Interviewer: How does a binder grip a surface crowded with lysine and arginine, with only small nonpolar patches between the charges? That is the problem posed by this toxin component of a Bifidobacteriaceae toxin-antitoxin system.

The target is: MPVCLHPRVLEKRPWLDEKEIVAAWTDAARMLPRQGGYEPDQMLAVGWDWHGRLTEMIAYAGMEDDEWIIFHVAPARKKFLAEMRFSESEIRQLLGRR

The starting nanobody is: QVQLVESGGGLVQPGGSLRLSCAASGFDIDEYDMYWVRQAPGKGPEWLSHMAWENGITKYTDSVKGRFTISRDNAKNTLYLQMNSLKPDDTAVYYCVAEDDRGPNRYYWGQGTQVTVSS

Modelled complex:
Amino acid sequence: MPVCLHPRVLEKRPWLDEKEIVAAWTDAARMLPRQGGYEPDQMLAVGWDWHGRLTEMIAYAGMEDDEWIIFHVAPARKKFLAEMRFSESEIRQLLGRR
Amino acid sequence: QVQLVESGGGLVQPGGSLRLSCAASGFDIDEYDMYWVRQAPGKGPEWLSHMAWENGITKYTDSVKGRFTISRDNAKNTLYLQMNSLKPDDTAVYYCVAEDDRGPNRYYWGQGTQVTVSS
Repeated sequence: MPVCLHPRVLEKRPWLDEKEIVAAWTDAARMLPRQGGYEPDQMLAVGWDWHGRLTEMIAYAGMEDDEWIIFHVAPARKKFLAEMRFSESEIRQLLGRR
Repeated sequence: QVQLVESGGGLVQPGGSLRLSCAASGFDIDEYDMYWVRQAPGKGPEWLSHMAWENGITKYTDSVKGRFTISRDNAKNTLYLQMNSLKPDDTAVYYCVAEDDRGPNRYYWGQGTQVTVSS
């Protein structure tokens, strides 16, 4: 399964671990094609890091079929989970609060 | 509507200090990567400092490291740049920049504030 990180991810956030990100993407709890006519196509994903924290990821379609280039990685935020169509009660459960 | 308004610029002597402020509206500054960028006449933009939204970790270019400090006050939704030991080469327009990697537009720029360091 072809997935890789855009160089900017680790450049901006050198504390992140590439293997951990790839694992979170590969075993993502949800993926959703991003709406809004992005070119190339974009995919939203949320998955768990190796410390049990929910991670938000965005990728654009690569040149190969089913290839994704992850360009955004961060701790999952409420606004991102809302864009992924989680309900407010699901968001509270996933983030353990509010 | 995302808006960034810089202030605190002015004329200062070499060796002096200034604190720049950047008031943000339309978004919460602890949800965006924040930067300070300056542009001197006839030169390209220089990205001076970065603050990651999620953990507040900061990064500086070598030319300002140790002299400039980026900080934020989330309650006031304001980003700051403390500039010490100013030199004539620091003369430039200083911009506050917000980045949202998840949005269709990646960077939002303020209009800038002029800093002039002169004897």

Designer: All structures and outcomes here are computed, with each substitution's effect inferred from a predicted complex rather than measured. Numbering runs sequentially along each chain, not by an antibody scheme.

Interviewer: The first trial is E99R. The binder's Glu99, in CDR3, forms salt bridges with target Arg8 and Lys12. Stronger binder or weaker?

Designer: Neither; predicted binding is comparable, so the starting design remains the current lead. Arg99 sits near the like charge of Lys12, and the pose shifts. Binder Asp33 loses its salt bridges, but Glu31 gains hydrogen bonds to target Lys78 and Lys79, perhaps compensating.

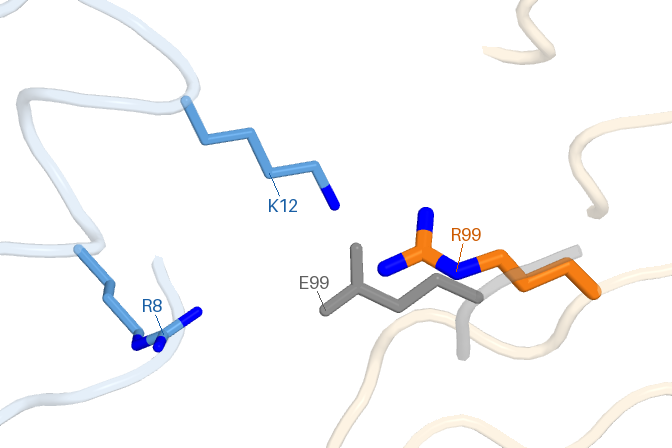
E99R beside target Arg8 and Lys12, with the old side chain gray, the new one orange and target residues blue. In every panel, a dashed line is a polar contact in that particular model; the text goes by what most predictions agree on, which may be fewer bonds.

Interviewer: Binder Asp101 rests against target His72. How does D101Y alter the interaction?

Designer: Its predicted strength is essentially unaltered, and Asp101 stays. Tyrosine reaches target Ile58 as well as His72, but binder Trp53 loses target Pro75, so gains and losses may cancel.

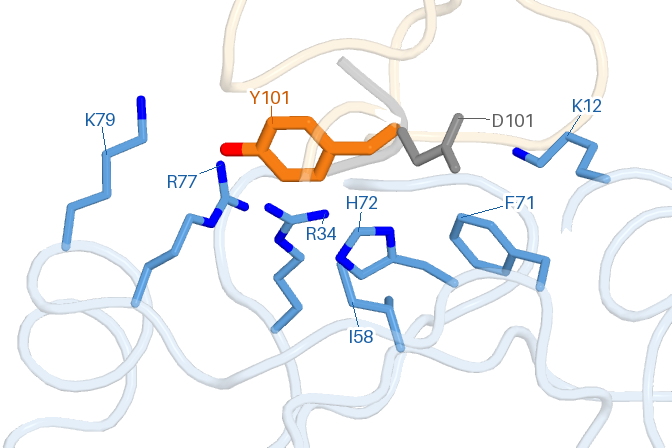
D101Y among target residues including Ile58, His72 and Arg77.

Interviewer: Tyr107, in CDR3, only grazes target Arg8. Is Y107K better, worse or a tie?

Designer: Better, by prediction, and it becomes the current lead. Lys107 makes no lasting contact, while binder Asp101 gains hydrogen bonds to target Arg8 and His72. The benefit may be indirect, through how the loop sits.

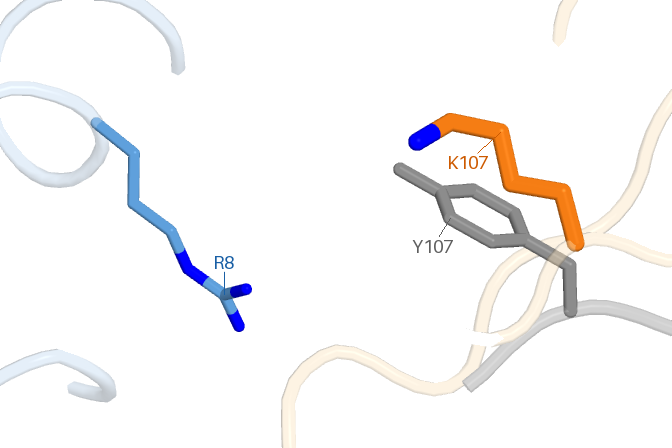
Y107K near target Arg8.

Interviewer: Binder Arg102 lies against target Ile58 and His72, near Arg77, and its backbone hydrogen-bonds to Arg34. Which way does R102V move affinity?

Designer: Upward, in the prediction, so Val102 joins Lys107 in the current lead. Valine keeps the packing and backbone bond, and probably helps by removing repulsion with Arg77. The pose shifts, bringing binder Glu31 against target Lys78, though Glu31 and Asp33 lose salt bridges.

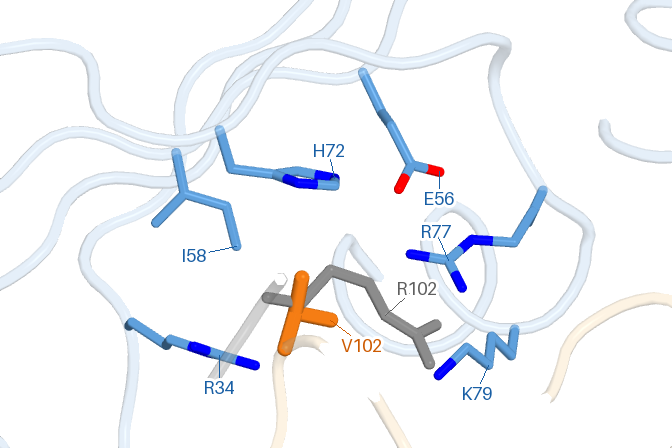
R102V with target residues including Arg34, Ile58, His72 and Arg77.

Interviewer: Asp30, in CDR1, has no stable contact with the target. Is D30L worse than the current lead?

Designer: Yes, it is predicted to bind worse. Leucine makes no stable contact either, so contacts don't explain it. The lost negative charge may matter at a distance.

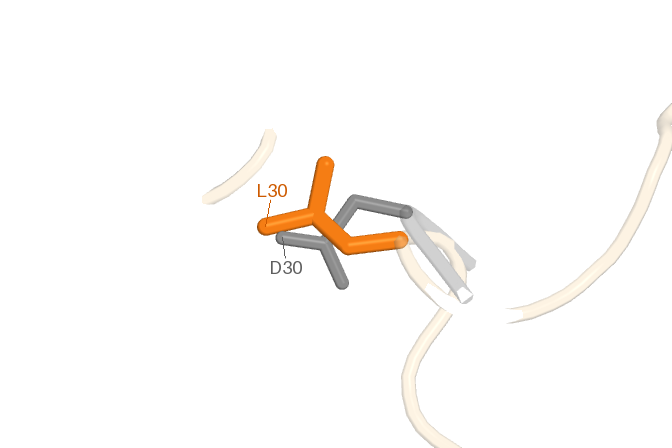
D30L, with the old binder laid onto the new pose and no target residue close enough to draw.

Interviewer: Glu54, in CDR2, touches target Pro75 and forms a salt bridge with Arg13. Would E54M bind more strongly or more weakly?

Designer: More weakly, by prediction, so Glu54 stays. Methionine lies against target Arg13, Ala74 and Pro75, but the extra packing apparently cannot replace the charge pair.

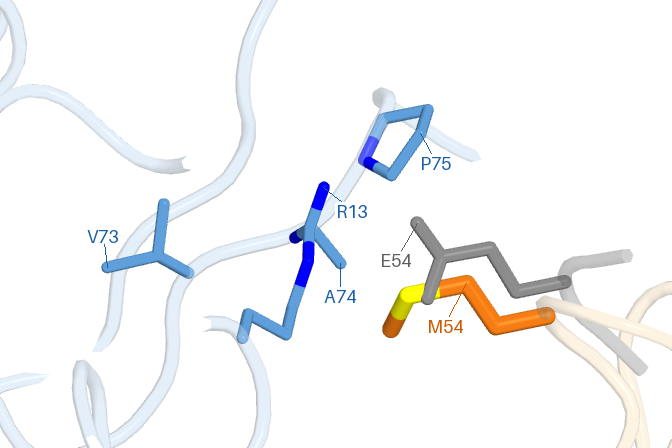
E54M beside target Arg13, Val73, Ala74 and Pro75.

Interviewer: Binder Tyr32 leans on target Lys79, and Asp101 now pairs with Arg77. What does Y32F/D101N do to the interaction?

Designer: It is greatly diminished in the prediction, and the pair is dropped. No reliable pose emerges. Losing the salt bridge is a plausible cause, but this trial cannot separate the two substitutions.

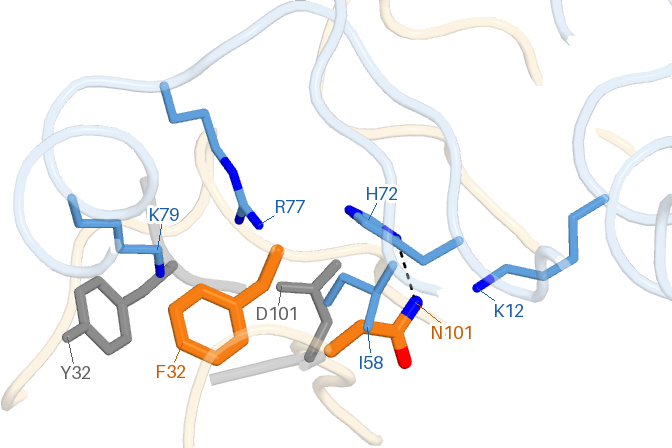
Y32F/D101N with target residues including His72, Arg77 and Lys79.

Interviewer: Binder Glu31 packs and hydrogen-bonds along target Arg77, Lys78 and Lys79, while Gly103 brushes Arg34 and Tyr38. How would you tag E31Q/G103L?

Designer: Far worse in predicted binding, so neither is kept. Gln31 loses its packing on Arg77 and its bond to the Lys78 backbone. Leu103 reaches target Lys79, Phe80 and Glu83, and binder Asp101 trades Arg77 for Arg8. Lost charge, a rearranged CDR3 or both could be responsible.

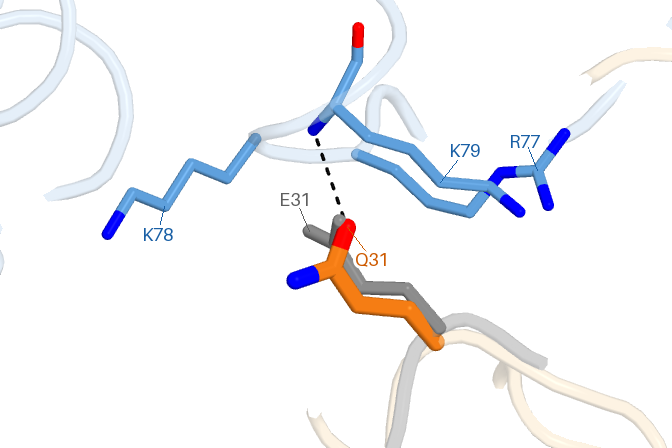
The E31Q substitution beside target Arg77, Lys78 and Lys79.

Interviewer: Back to binder Asp30, which has no steady partner. Where does D30E send affinity?

Designer: Neither way; predicted affinity is about unchanged, and Asp30 stays. Glutamate also lacks a partner, but preserves the charge, which may be what counts.

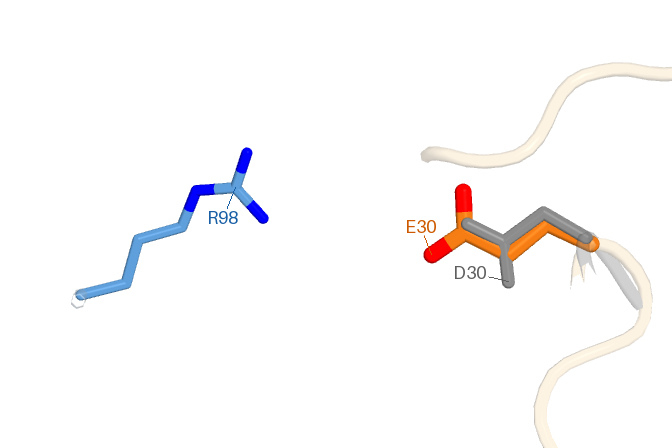
D30E near target Arg98.

Interviewer: Binder Val102 sits on target Ile58 and His72, its backbone bonded to Arg34. Is V102W worse than the current lead?

Designer: Yes, far worse by prediction. Tryptophan keeps those contacts and adds target Arg77, Lys79 and Phe80, but the pose shifts and binder Glu31 loses much of its hold on Lys78 and Lys79. The ring may be too bulky to let both loops settle.

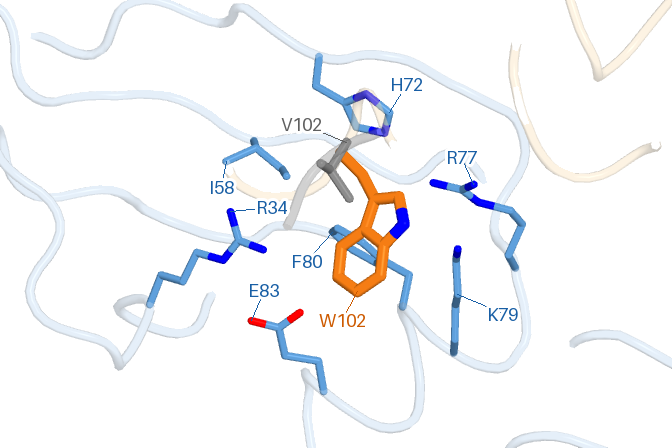
V102W among target residues including Ile58, His72, Arg77, Lys79 and Phe80.

Interviewer: What about D30Q, at that same binder position without steady contacts? Stronger or weaker?

Designer: Much weaker, as modelled, and it is discarded. Glutamine finds no partner either. It resembles glutamate without the charge, so the series suggests longer-range attraction to this basic target.

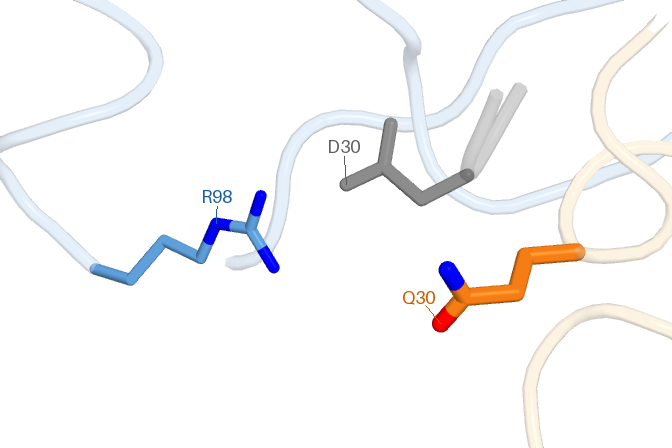
D30Q near target Arg98.

Interviewer: Binder Glu54 pairs with target Arg13, and Asp101 with Arg77. How does E54Q/D101G affect the interaction?

Designer: The predicted interaction is sharply diminished, with no dependable pose, so the current lead stands. Two salt-bridging acids disappear, and glycine may loosen CDR3, but their shares are unknown.

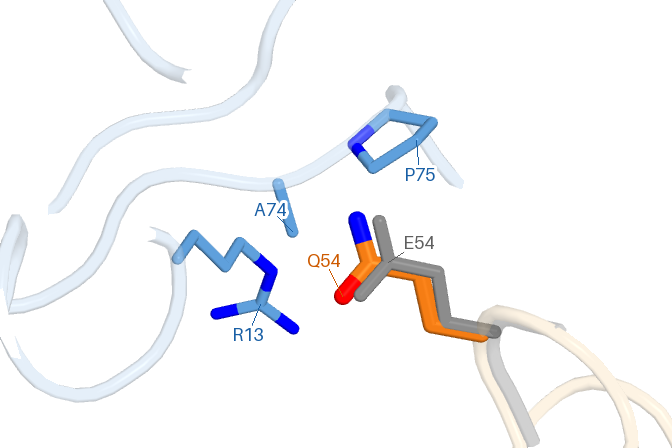
The E54Q substitution, laid onto the earlier pose, with target Arg13, Ala74 and Pro75.

Interviewer: Binder Glu31 holds target Arg77 through Lys79, and Glu54 meets Arg13 and Pro75. Is E31I/E54Y better, worse or tied?

Designer: Far worse by prediction, and neither carries forward. There is no trustworthy pose to inspect. Replacing two acids with largely nonpolar groups probably suits these basic patches poorly.

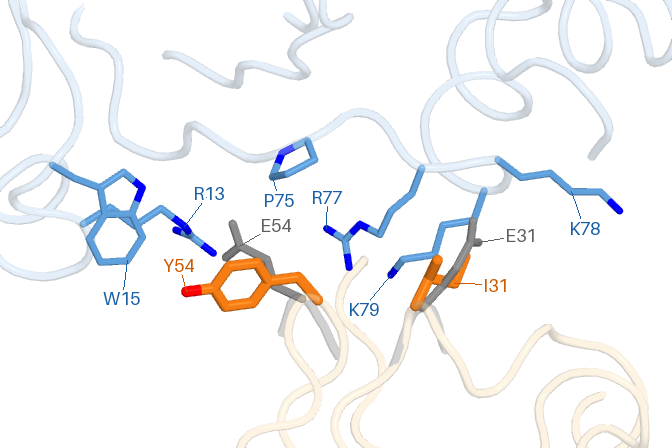
E31I/E54Y, laid onto the earlier pose, with target residues including Arg13, Pro75, Arg77 and Lys79.

Interviewer: Take Y32F alone, where the binder's tyrosine lies against target Lys79. Which way does affinity go?

Designer: It is predicted to stay about level, and Tyr32 remains. Phenylalanine makes the same contact, so the hydroxyl seems dispensable. That points to D101N, alone or in combination, as the trouble in Y32F/D101N.

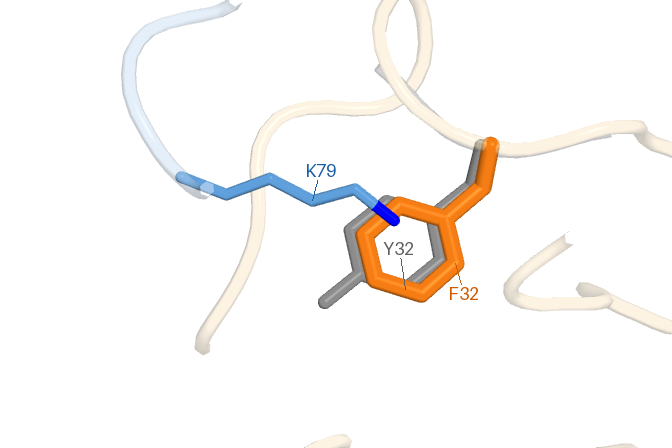
Y32F beside target Lys79.

Interviewer: Asp28, in CDR1, forms a salt bridge with target Lys78. Does D28F bind worse than the current lead?

Designer: Yes, worse in the prediction. The ring rests against Lys78 but cannot pair with its charge, and a new salt bridge from binder Asp101 to target Lys79 apparently fails to compensate.

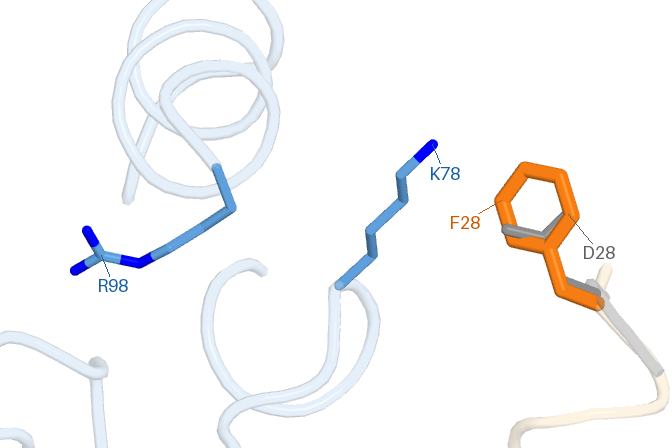
D28F with target Lys78 and Arg98.

Interviewer: And D28L, replacing the same partner of target Lys78? Stronger or weaker?

Designer: Much weaker, by prediction, so Asp28 stays. Leucine makes no lasting contact, and binder Glu31 loses Lys78 too, although Asp33 regains its salt bridges. Asp28 may help hold CDR1 in place.

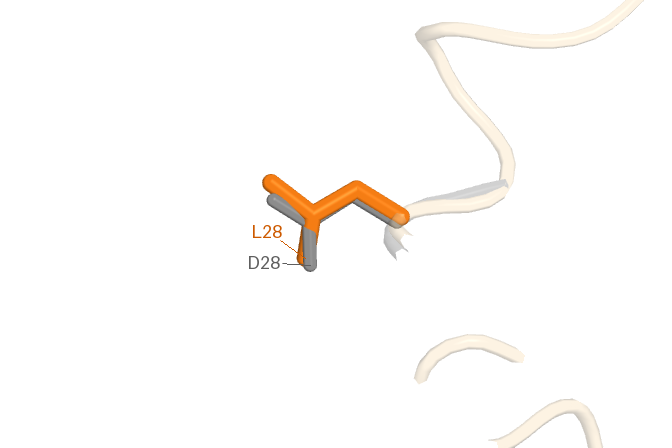
D28L, with the old binder laid onto the new pose and no target residue close enough to draw.

Interviewer: Binder Glu31 runs along target Arg77, Lys78 and Lys79. What does E31Y do to the interaction?

Designer: The modelled interaction is diminished, so Glu31 stays. Tyrosine holds only Arg77. The pose shifts, separating binder Tyr32 from Lys79 and Asp101 from Arg77. Glutamate's charge and shape probably fit this stretch better.

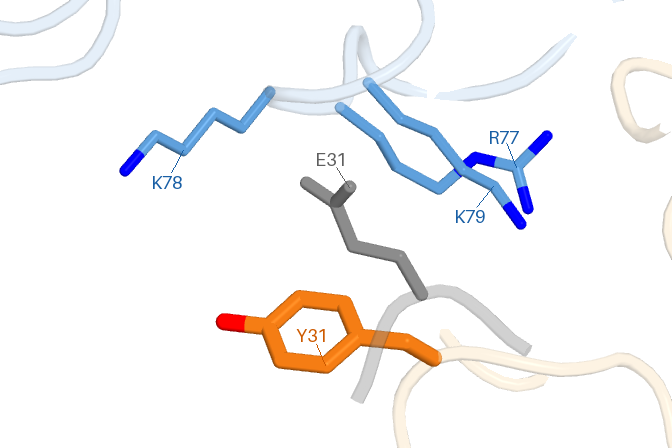
E31Y beside target Arg77, Lys78 and Lys79.

Interviewer: Binder Asp101 pairs with target Arg77, and Gly103 skims Arg34 and Tyr38. Is D101E/G103E better, worse or a tie?

Designer: Better, as predicted, and it becomes the current lead. Glu101 touches target His72 and forms salt bridges with Lys12 and Arg13, while binder Asp100 takes over Arg77 and Trp53 regains Pro75. Glu103 still only skims the surface. Longer reach and added negative charge may both help, but neither substitution is tested alone.

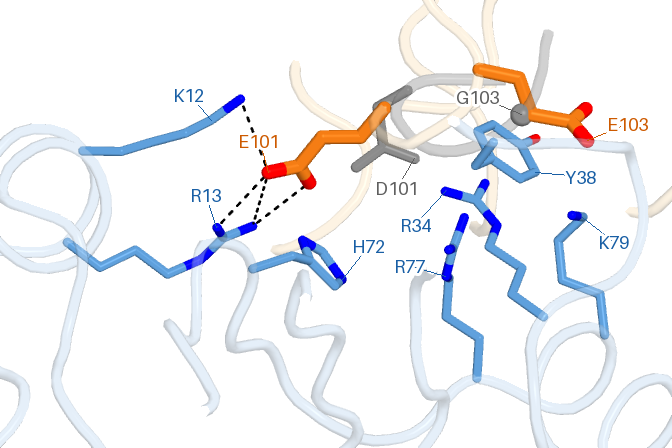
D101E/G103E with target residues including Lys12, Arg13, Arg34, Tyr38, His72 and Arg77.

Interviewer: Which design is best overall?

Designer: That one, carrying D101E/R102V/G103E/Y107K. It is predicted to bind far better than the start, with a confidently modelled interface.

Its sequence is: QVQLVESGGGLVQPGGSLRLSCAASGFDIDEYDMYWVRQAPGKGPEWLSHMAWENGITKYTDSVKGRFTISRDNAKNTLYLQMNSLKPDDTAVYYCVAEDEVEPNRKYWGQGTQVTVSS

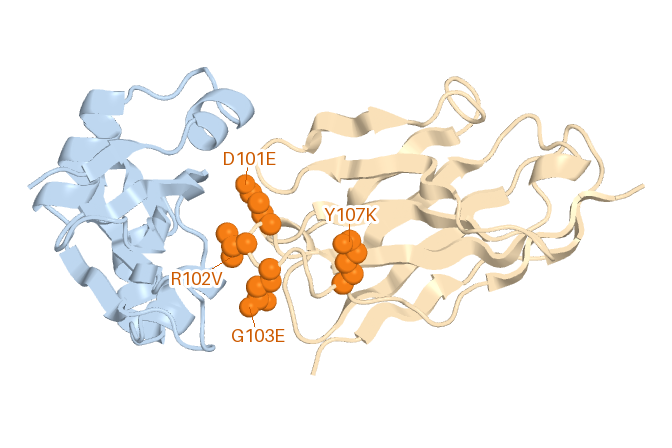
The whole final complex, with the target pale blue, the binder pale orange and side chains that differ from the start as orange spheres.

Interviewer: What does this target want from a binder?

Designer: The predictions favor well-placed acids around a compact nonpolar contact. Binder Glu31 and Asp100 engage the target's Arg77 to Lys79 stretch, while Glu54 pairs with Arg13, and Glu101 with Lys12 and Arg13. Acids are also preferred at binder positions 28 and 30, even though 30 has no steady partner.

Between the charges, a small hydrophobic residue at binder position 102 suits target Ile58 and His72, and either tyrosine or phenylalanine serves at 32. Trp53 covers target Ala74, Pro75 and Arg77, though it is never varied. Lysine is favored over tyrosine at 107, for reasons that remain unclear.

The predictions argue against arginine or tryptophan at 102, and against trading the acids at 28, 30, 31 or 54 for neutral side chains, even ones that offer more packing.